# Nanobody design against a Microbulbifer GST C-terminal domain-containing protein

The target, a GST C-terminal domain-containing protein from Microbulbifer: MQFLAEQKPDAHLAPPVGSLAHYRLLEWLNFLSAEVHQLFKPLFWDGPEDEKKQARDSLVRRFDYIEKHLNKDYLMGDEFSVADAYLYVLSRWLEAQQFDMSQWPKLQAYQERMAQRPSVKQALQEEEI

The starting nanobody, numbered sequentially along the chain: QVQLQESGGGLVQPGGSLRLSCAASGSTSSNPIMGWYRQVPGKERELVATIVGKSFTFFADSARGRFTISRGNAKNTVYLQMNNLKPEDTAVYYCWSFLPGQPGTMTWGQGTQVTVSS

In silico complex, binder last:
Amino acid sequence: MQFLAEQKPDAHLAPPVGSLAHYRLLEWLNFLSAEVHQLFKPLFWDGPEDEKKQARDSLVRRFDYIEKHLNKDYLMGDEFSVADAYLYVLSRWLEAQQFDMSQWPKLQAYQERMAQRPSVKQALQEEEI
Amino acid sequence: QVQLQESGGGLVQPGGSLRLSCAASGSTSSNPIMGWYRQVPGKERELVATIVGKSFTFFADSARGRFTISRGNAKNTVYLQMNNLKPEDTAVYYCWSFLPGQPGTMTWGQGTQVTVSS
């Protein structure tokens, strides 16, 4: 069997337009933006309690789905993509909103991997200041 | 229709600096992810830097420590500050964004040439 994979870790994060990898990346970006990111709005803007509860319940379901699909190091497989940058930030928002992160052990391991990246370490230090 | 406009490229000596700018127009929605890729002729586009939300940044190893990325205050604008430039940084630099919508789309600018030569 011949592998034609040309991707290097961070250097090849934009798959070619029209490829299967490109469509998978778009699917993740659309899911993260339309179905996950939007659910934080009632929590950040201190919305009505019933809207906040509904958003929290929906976020649990969305991150359960993400947990199920974290079978490799990154969302797209063995290589980092911009979807992982987005997921990492959204997962930090879960923590900031005081969700019990132990319900997502794969996501926690993912957060540890992402936190070891030098640029992420720098951003985390700047947040504390 | 949303468009990305880059500026700030040019010719610079090794060790010099450039600041690239990218502005998104035609959308009222915020862009959750913006960033920069670069392309050397005959090669695939590679990530240089990306910014998610207000302040979370990610860099390629080749850019870390030399480049910074930031957002403008009141708009969908991103800046790439490139310091200590090297000949191997010579490339066309493309602004990139994921634009929310139904469906959301990936959008690229037209590119700006950066040339580092003695």
């Amino acid at each position: 069997m011949q592998f034609l994979a040309e991707q290097k870790p961070d250097a090849h994060l934009a798959p070619p337009v029209g490829s299967l990898a490109h469509y998978r990346l778009l699917e993740w970006l659309n899911f993260l933006s339309a179905e996950v990111h939007q659910l934080f709005k009632p929590l950040f803007w201190d919305g009505p309690e019933d809207e906040k509860k509904q958003a929290r319940d929906s976020l649990v379901r969305r991150f359960d789905y993400i947990e199920k699909h974290l079978n490799k190091d990154y969302l797209m497989g063995d290589e980092f993509s911009v979807a992982d940058a987005y997921l990492y930030v959204l997962s930090r928002w879960l923590e900031a909103q005081q969700f019990d992160m132990s319900q997502w052990p794969k996501l926690q391991a993912y957060q540890e991997r992402m936190a070891q990246r030098p640029s992420v370490k720098q951003a985390l230090q700047e947040e504390e200041i | 229709q949303v468009q990305l406009q880059e500026s700030g490229g040019g010719l610079v000596q090794p060790g010099g600096s450039l600041r690239l700018s990218c502005a998104a127009s035609g959308s009222t929605s915020s862009n959750p992810i913006m960033g920069w890729y670069r392309q050397v002729p005959g090669k695939e586009r590679e990530l240089v830097a990306t910014i998610v939300g207000k302040s979370f940044t990610f860099f390629a190893d080749s850019a870390r420590g030399r480049f910074t990325i930031s957002r403008g205050n009141a708009k969908n604008t991103v800046y790439l500050q490139m310091n200590n430039l090297k000949p191997e940084d010579t490339a066309v630099y493309y602004c990139w964004s994921f634009l929310p919508g139904q469906p959301g789309t990936m959008t690229w600018g037209q590119g700006t040439q950066v040339t580092v030569s003695s």

All structures and binding effects described here come from computer prediction, not laboratory measurement.

## Step 1

Q: Up, down or flat: predicted binding after Val52Thr, Phe56Leu, Phe98Tyr and Gly101Arg?

A: Down, sharply. In the starting binder, CDR2's Val52 rests against target Ala85, Tyr86 and Val89, while Phe56 covers a neighbouring patch that includes Tyr88 and Leu124. In CDR3, Phe98 lies on target Leu29, Asn30 and Ser33, and Gly101 only grazes Asn30. The variant cannot be placed reliably, so its new contacts are unknown and no one change can be blamed.

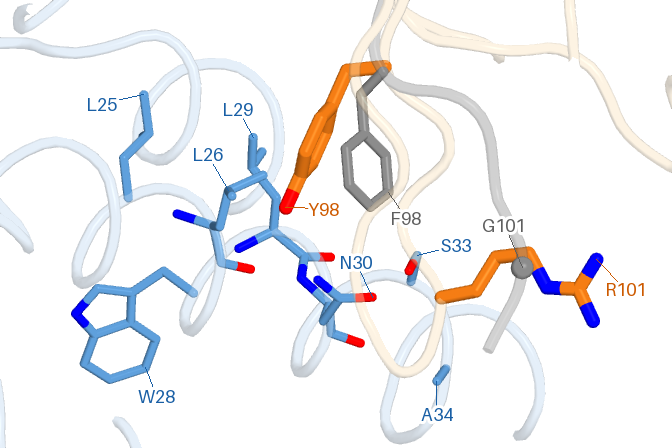
Phe98Tyr and Gly101Arg overlaid on the earlier pose near target Leu29, Asn30 and Ser33, with old side chains gray, new ones orange and target residues blue. Only one of the repeated predictions is pictured each time, with dashes for its possible hydrogen bonds; the text goes by what most predictions agree on, which may be fewer bonds.

## Step 2

Q: What is your verdict on Met106Leu: a predicted help, a hindrance or neither?

A: A hindrance. CDR3's Met106 stretches across target His22, Leu25, Leu26 and Leu29, whereas leucine keeps only Leu26 and Leu29. The binder shifts, its Trp96 loses target Leu29, and its Arg64 ends up near the like-charged target Arg117. Methionine's longer, flexible chain probably fits this greasy surface better than a branched one.

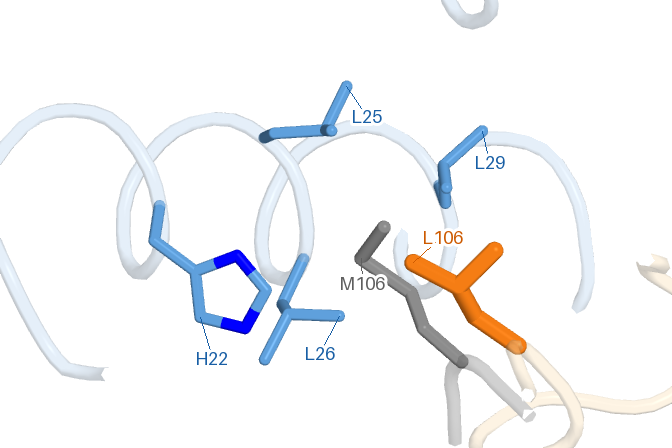
Met106Leu beside target His22, Leu25, Leu26 and Leu29.

## Step 3

Q: Would Lys54Glu, Phe56Tyr, Leu99Val and Met106Leu be expected to help or hurt the interaction?

A: Hurt. Binder Lys54 and Leu99 have no stable contacts to lose, but Phe56 and Met106 both cover hydrophobic target patches. No dependable arrangement emerges for the variant. Met106Leu is unfavorable alone and may contribute here too.

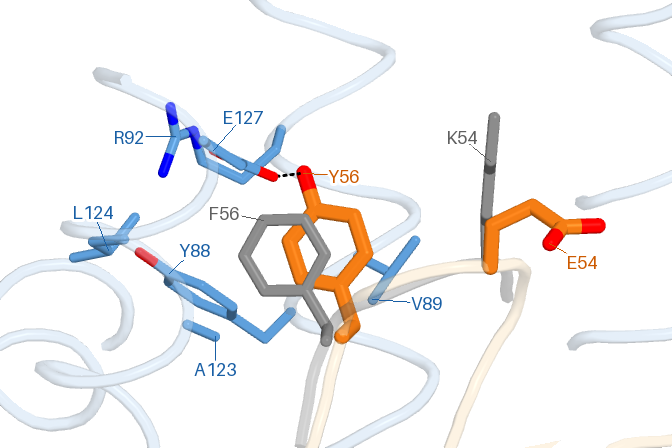
Phe56Tyr and Lys54Glu, with target Tyr88, Val89, Arg92 and Glu127.

## Step 4

Q: What is the predicted effect of Phe98Leu on binding?

A: Negative, and strongly so. The binder's ring lies along the target helix at Leu29, Asn30 and Ser33, and with leucine the complex becomes uncertain. Both residues are hydrophobic, which suggests that this site also needs the size or flat face of an aromatic ring.

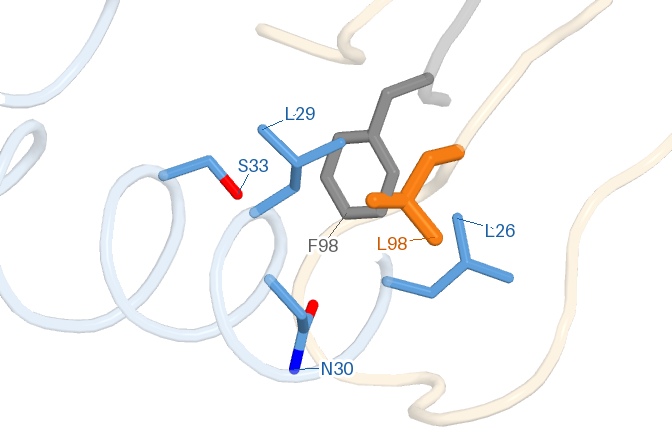
Phe98Leu beside target Leu26, Leu29, Asn30 and Ser33.

## Step 5

Q: Is it correct to say that Gly101Arg outperforms the running best in predicted binding?

A: No, it falls far short. Binder Gly101 hardly meets target Asn30, so lost contacts do not explain why the variant finds no clear placement. CDR3 may need glycine's backbone freedom, or may not tolerate a long, charged side chain here. This change alone could account for step 1.

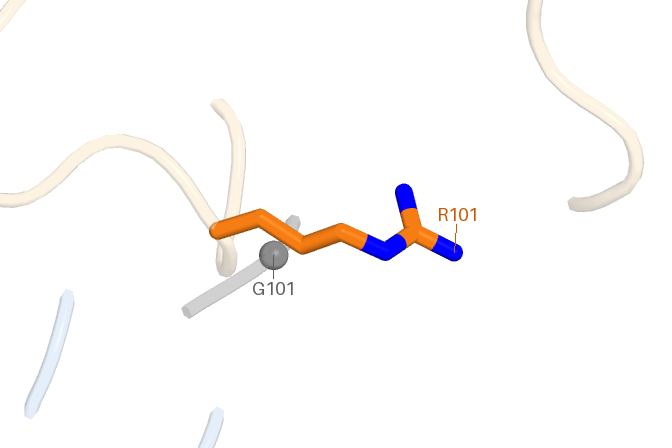
Gly101Arg overlaid on the earlier pose, with no target residue near enough to draw.

## Step 6

Q: Up, down or flat: modelled binding after Phe58Tyr, Phe59Met, Phe98Pro and Gly101Arg?

A: Far down, with no trustworthy pose. CDR2's Phe58 normally nestles among target Phe80, Ala85, Met114 and Val120, nonpolar surroundings that may not suit a hydroxyl. Phe59 hydrogen-bonds through its backbone to target Ser119. The variant also loses the ring at 98 and carries the unfavorable Arg101, so it says little about positions 58 and 59.

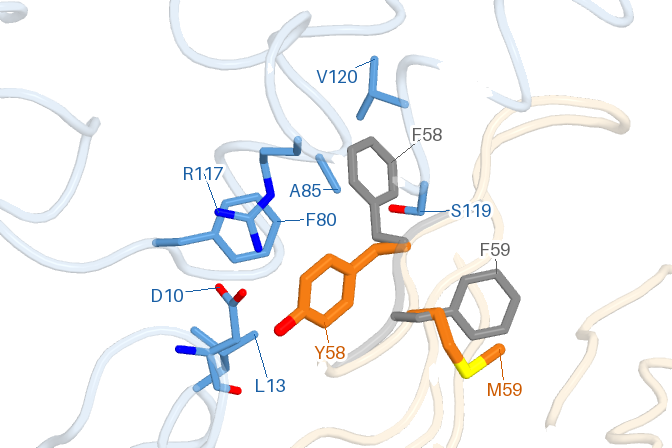
Phe58Tyr and Phe59Met overlaid on the earlier pose near target Phe80, Ala85, Ser119 and Val120.

## Step 7

Q: Your verdict on Phe59Ile: a predicted help, a hindrance or neither?

A: A help, and it becomes the running best. Like phenylalanine, isoleucine touches target Ser119 and keeps the backbone hydrogen bond to it, so local contacts do not explain the gain. Elsewhere, binder Leu47 picks up target Val82, Pro100 picks up His37 and Gln102 picks up Gln38, while others fade, including binder Met106 with target Leu25. The β-branched residue may favor the local strand shape and subtly reseat the binder.

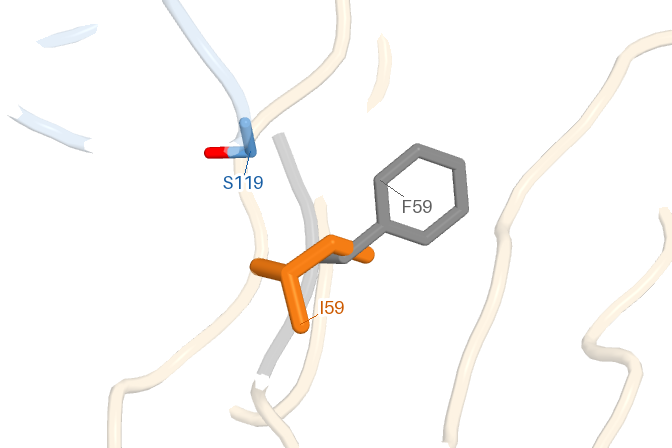
Phe59Ile beside target Ser119.

## Step 8

Q: Would Pro100Arg be expected to help or hurt the interaction?

A: Hurt, badly. CDR3's Pro100 sits against the rings of target His37 and Tyr86, and the arginine variant has no convincing docked position. Proline probably offers both a compact nonpolar surface and a restraint on the loop, and a flexible, charged arginine replaces neither well.

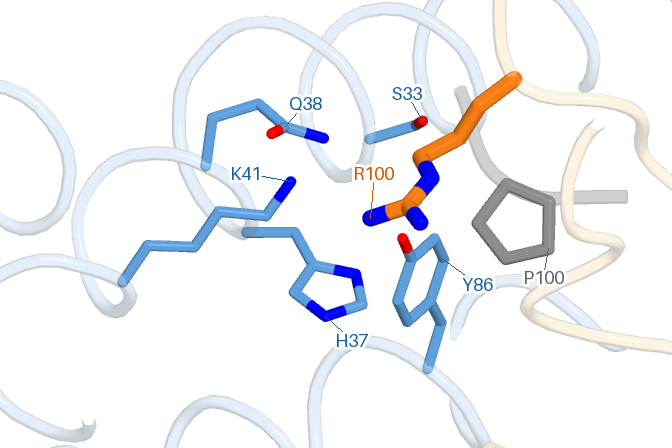
Pro100Arg near target His37, Gln38, Lys41 and Tyr86.

## Step 9

Q: What is the predicted effect of Pro32Ile, Ile33Leu, Phe56Tyr and Phe98Trp?

A: Positive, and all four are carried forward with Ile59. In CDR1, Pro32 has no lasting contact in the step 7 design, but Ile32 reaches target His37, Tyr86 and Trp93. Binder Leu33 keeps its predecessor's contact with Tyr86. Tyr56 touches less than phenylalanine does, retaining target Val89 and Glu127. Trp98 gives up Tyr86, keeps Leu29, adds Leu26 and Asn30, and hydrogen-bonds to target Ser33, plausibly through the ring NH that phenylalanine lacks.

The binder also shifts: its framework Glu44 meets target Pro16 and its Arg45 forms a backbone hydrogen bond with target Ala14, while its Trp96 loses Leu29. Ile32 and Trp98 look useful, but this step cannot divide the credit.

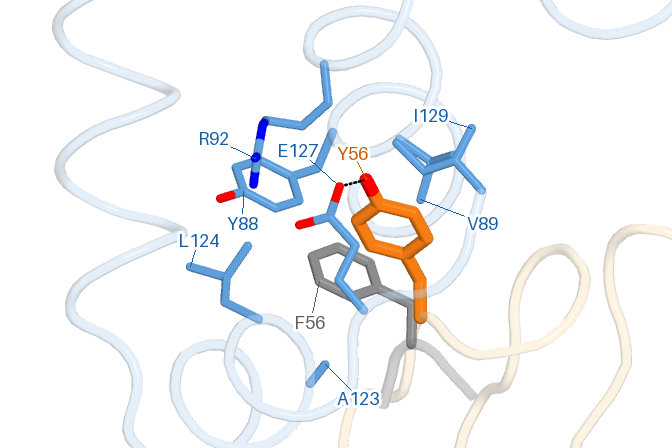
Phe56Tyr near target Tyr88, Val89, Arg92 and Glu127.

## Step 10

Q: Is it correct to say that the variant with Leu33Ile, Tyr56Ala, Thr57Ile and Ile59Leu outperforms the running best in predicted binding?

A: No, it does much worse, and its position is unresolved. Alanine removes the ring that meets target Val89 and Glu127, a plausible cost. The other changes alter binder residues at target Tyr86 (Leu33) and Ser119 (Ile59 and, marginally, Thr57), and their effects cannot be separated.

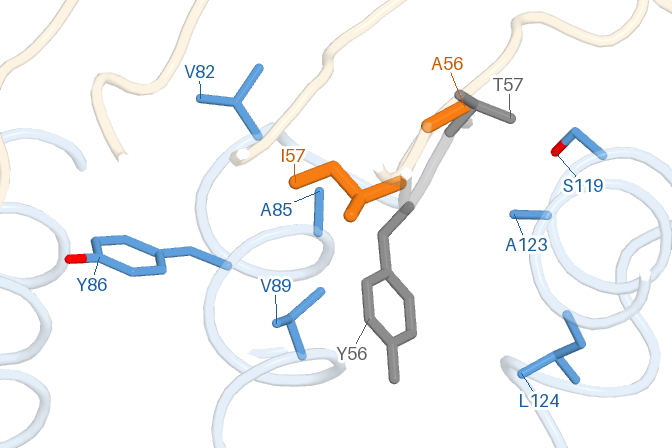
Tyr56Ala and Thr57Ile overlaid on the earlier pose near target Ala85, Val89, Ser119 and Ala123.

## Step 11

Q: Up, down or flat: computed binding after Tyr56Arg, Thr57Ile, Ile59Leu and Gly101Tyr?

A: Steeply down. Arginine at binder position 56 could in principle pair with target Glu127, but no reliable complex supports that, and the ring against Val89 is gone. The variant also replaces Gly101 and shares Thr57Ile and Ile59Leu with step 10, leaving several possible causes.

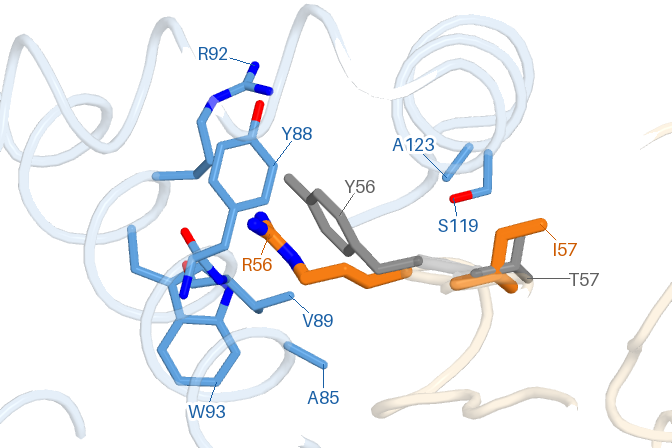
Tyr56Arg and Thr57Ile overlaid on the earlier pose near target Tyr88, Val89, Arg92 and Ser119.

## Step 12

Q: Your verdict on Leu33Arg, Val52Ala, Lys54Arg and Ser55Gly: a predicted help, a hindrance or neither?

A: A major hindrance, leaving the binding mode unclear. Binder Lys54 and Ser55 only skim the target, near Glu128 and Glu127. Likelier causes are the charge replacing Leu33 against target Tyr86 and the trimming of Val52 against target Ala85 and Val89, though neither is isolated.

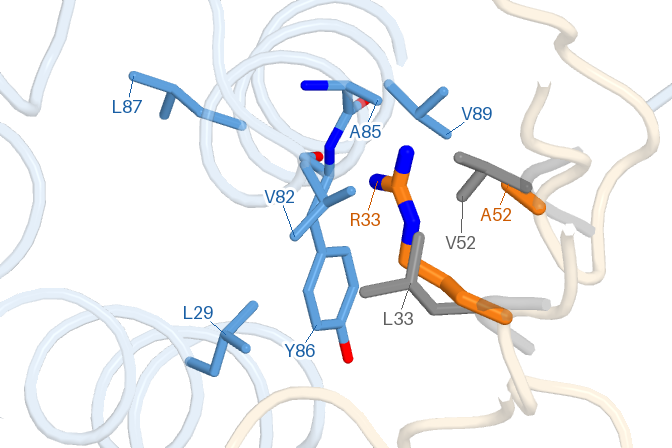
Leu33Arg and Val52Ala overlaid on the earlier pose near target Ala85, Tyr86 and Val89.

## Step 13

Q: Would Val52Gly be expected to help or hurt the interaction?

A: Hurt, severely. The binder's valine fits against target Ala85 and Val89, and without it no pose is well supported. Glycine probably leaves a hydrophobic gap and loosens CDR2. The threonine and alanine variants, though mixed with other changes, are consistent with a need for nonpolar bulk here.

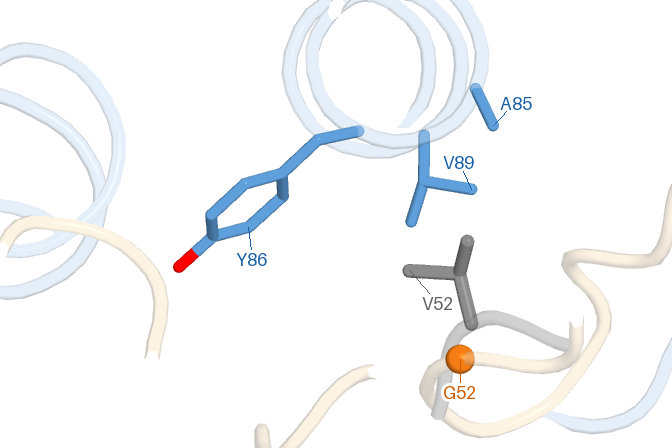
Val52Gly overlaid on the earlier pose beside target Ala85, Tyr86 and Val89.

## Step 14

Q: What is the predicted effect of Thr50Gly?

A: Negative, by a wide margin. CDR2's Thr50 only brushes target Val82 and Ala85, too little to explain why the variant cannot be docked with confidence. Threonine suits β-strands and glycine often destabilizes them, so the cost may lie in the binder's own structure.

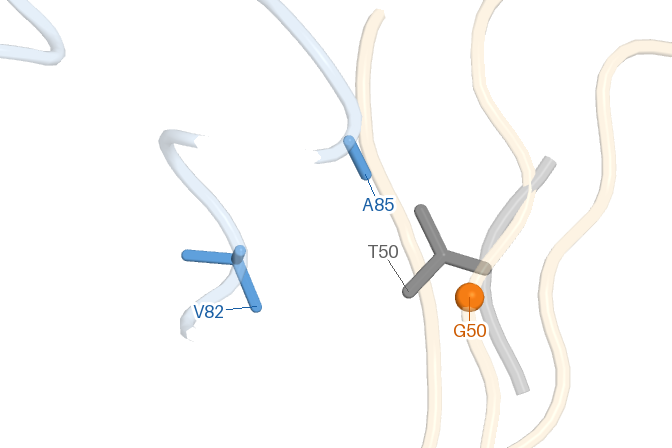
Thr50Gly beside target Val82 and Ala85.

## Step 15

Q: Is it correct to say that the variant with Tyr56Phe, Thr57Tyr, Gly101Tyr and Gly104Lys outperforms the running best in predicted binding?

A: No, it trails far behind, without a settled pose. Phenylalanine at 56 is tolerated in earlier designs, while the other changes add bulk where the binder has small residues. Gly104 hydrogen-bonds through its backbone to target Asn30, and replacing both CDR3 glycines may distort that approach. The cause remains uncertain.

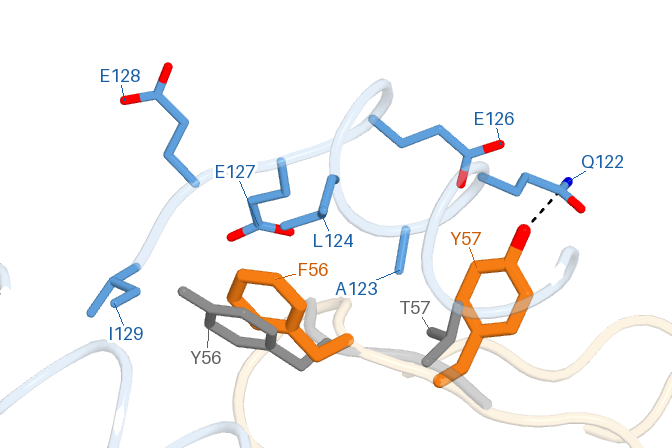
Tyr56Phe and Thr57Tyr near target Gln122, Ala123, Leu124 and Glu127.

## Step 16

Q: Up, down or flat: predicted binding after Ile32Gly, Thr57Asn, Ile59Tyr and Trp98Thr?

A: Down, heavily, with no credible placement. Glycine removes the binder side chain that meets target His37, Tyr86 and Trp93, and threonine cannot span Leu26 to Ser33 as Trp98 does. Either loss might suffice, masking any effect of the changes near target Ser119.

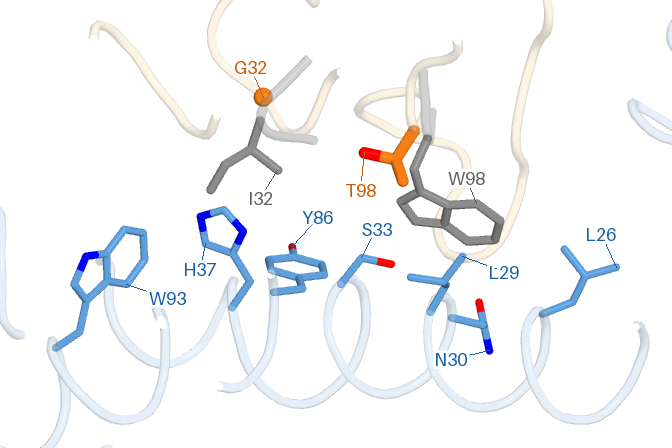
Trp98Thr and Ile32Gly, with target Leu29, Ser33, His37, Tyr86 and Trp93.

## Step 17

Q: Your verdict on Ile32Pro: a predicted help, a hindrance or neither?

A: A large hindrance. Restoring the binder's original proline removes isoleucine from target His37, Tyr86 and Trp93, and the complex becomes doubtful. Proline is tolerated before step 9, so the design seems to have come to rely on isoleucine's reach or on the CDR1 shape it allows. Ile32 matters in this background, although it need not explain that whole step's gain.

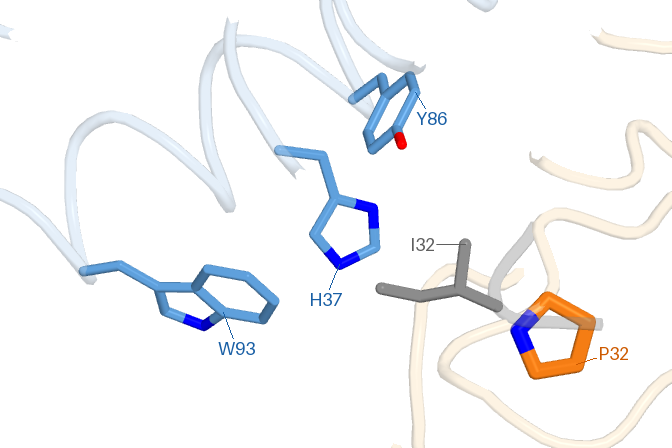
Ile32Pro beside target His37, Tyr86 and Trp93.

## Step 18

Q: Would Ile32Leu, Val52Ser, Ile59Gln and Gly101His be expected to help or hurt the interaction?

A: Hurt, greatly, and the new contacts cannot be determined. Leucine changes the branching against the target's aromatic cluster, serine puts a small polar group by target Ala85 and Val89, and glutamine replaces isoleucine beside Ser119. Histidine displaces the loop's Gly101. All four binder positions are sensitive when changed alone, so none can be singled out.

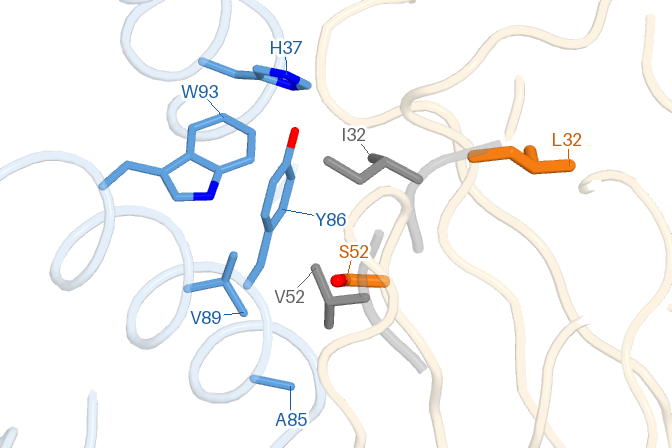
Val52Ser and Ile32Leu overlaid on the earlier pose near target His37, Ala85, Tyr86, Val89 and Trp93.

## The resulting design

The best design overall comes from step 9 and carries Pro32Ile, Ile33Leu, Phe56Tyr, Phe59Ile and Phe98Trp. It is predicted to bind far better than the start, with moderate confidence in the modelled interface.

Its sequence: QVQLQESGGGLVQPGGSLRLSCAASGSTSSNILMGWYRQVPGKERELVATIVGKSYTFIADSARGRFTISRGNAKNTVYLQMNNLKPEDTAVYYCWSWLPGQPGTMTWGQGTQVTVSS

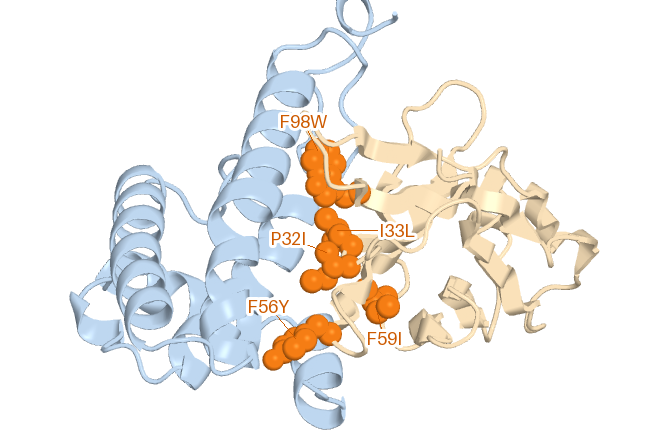
The final complex, with the target pale blue, the binder pale orange and side chains that differ from the start as orange spheres.

## What this target wants from a binder

The predictions favor hydrophobic coverage of the target's helices. Binder position 32 suits isoleucine against target His37, Tyr86 and Trp93, with Leu33 alongside. Position 52 suits valine against target Ala85 and Val89. Position 98 suits a large aromatic along the Leu26 to Ser33 helix, and tryptophan there adds a hydrogen bond. Methionine is preferred to leucine at 106, and isoleucine to phenylalanine at 59.

The best design also keeps an aromatic at 56 and Phe58 among target Phe80, Met114 and Val120, though neither position is varied alone. Backbone hydrogen bonds join binder Ile59 to target Ser119, Gly104 to Asn30, and framework Arg45 and Leu47 to Ala14 and His12.

The predictions disfavor shrinking the side chains at 52 and 98, returning 32 to proline, and putting arginine at 100 or 101. They also favor keeping Thr50 and Gly101, which touch the target only lightly but may preserve the shape that lets the other residues fit.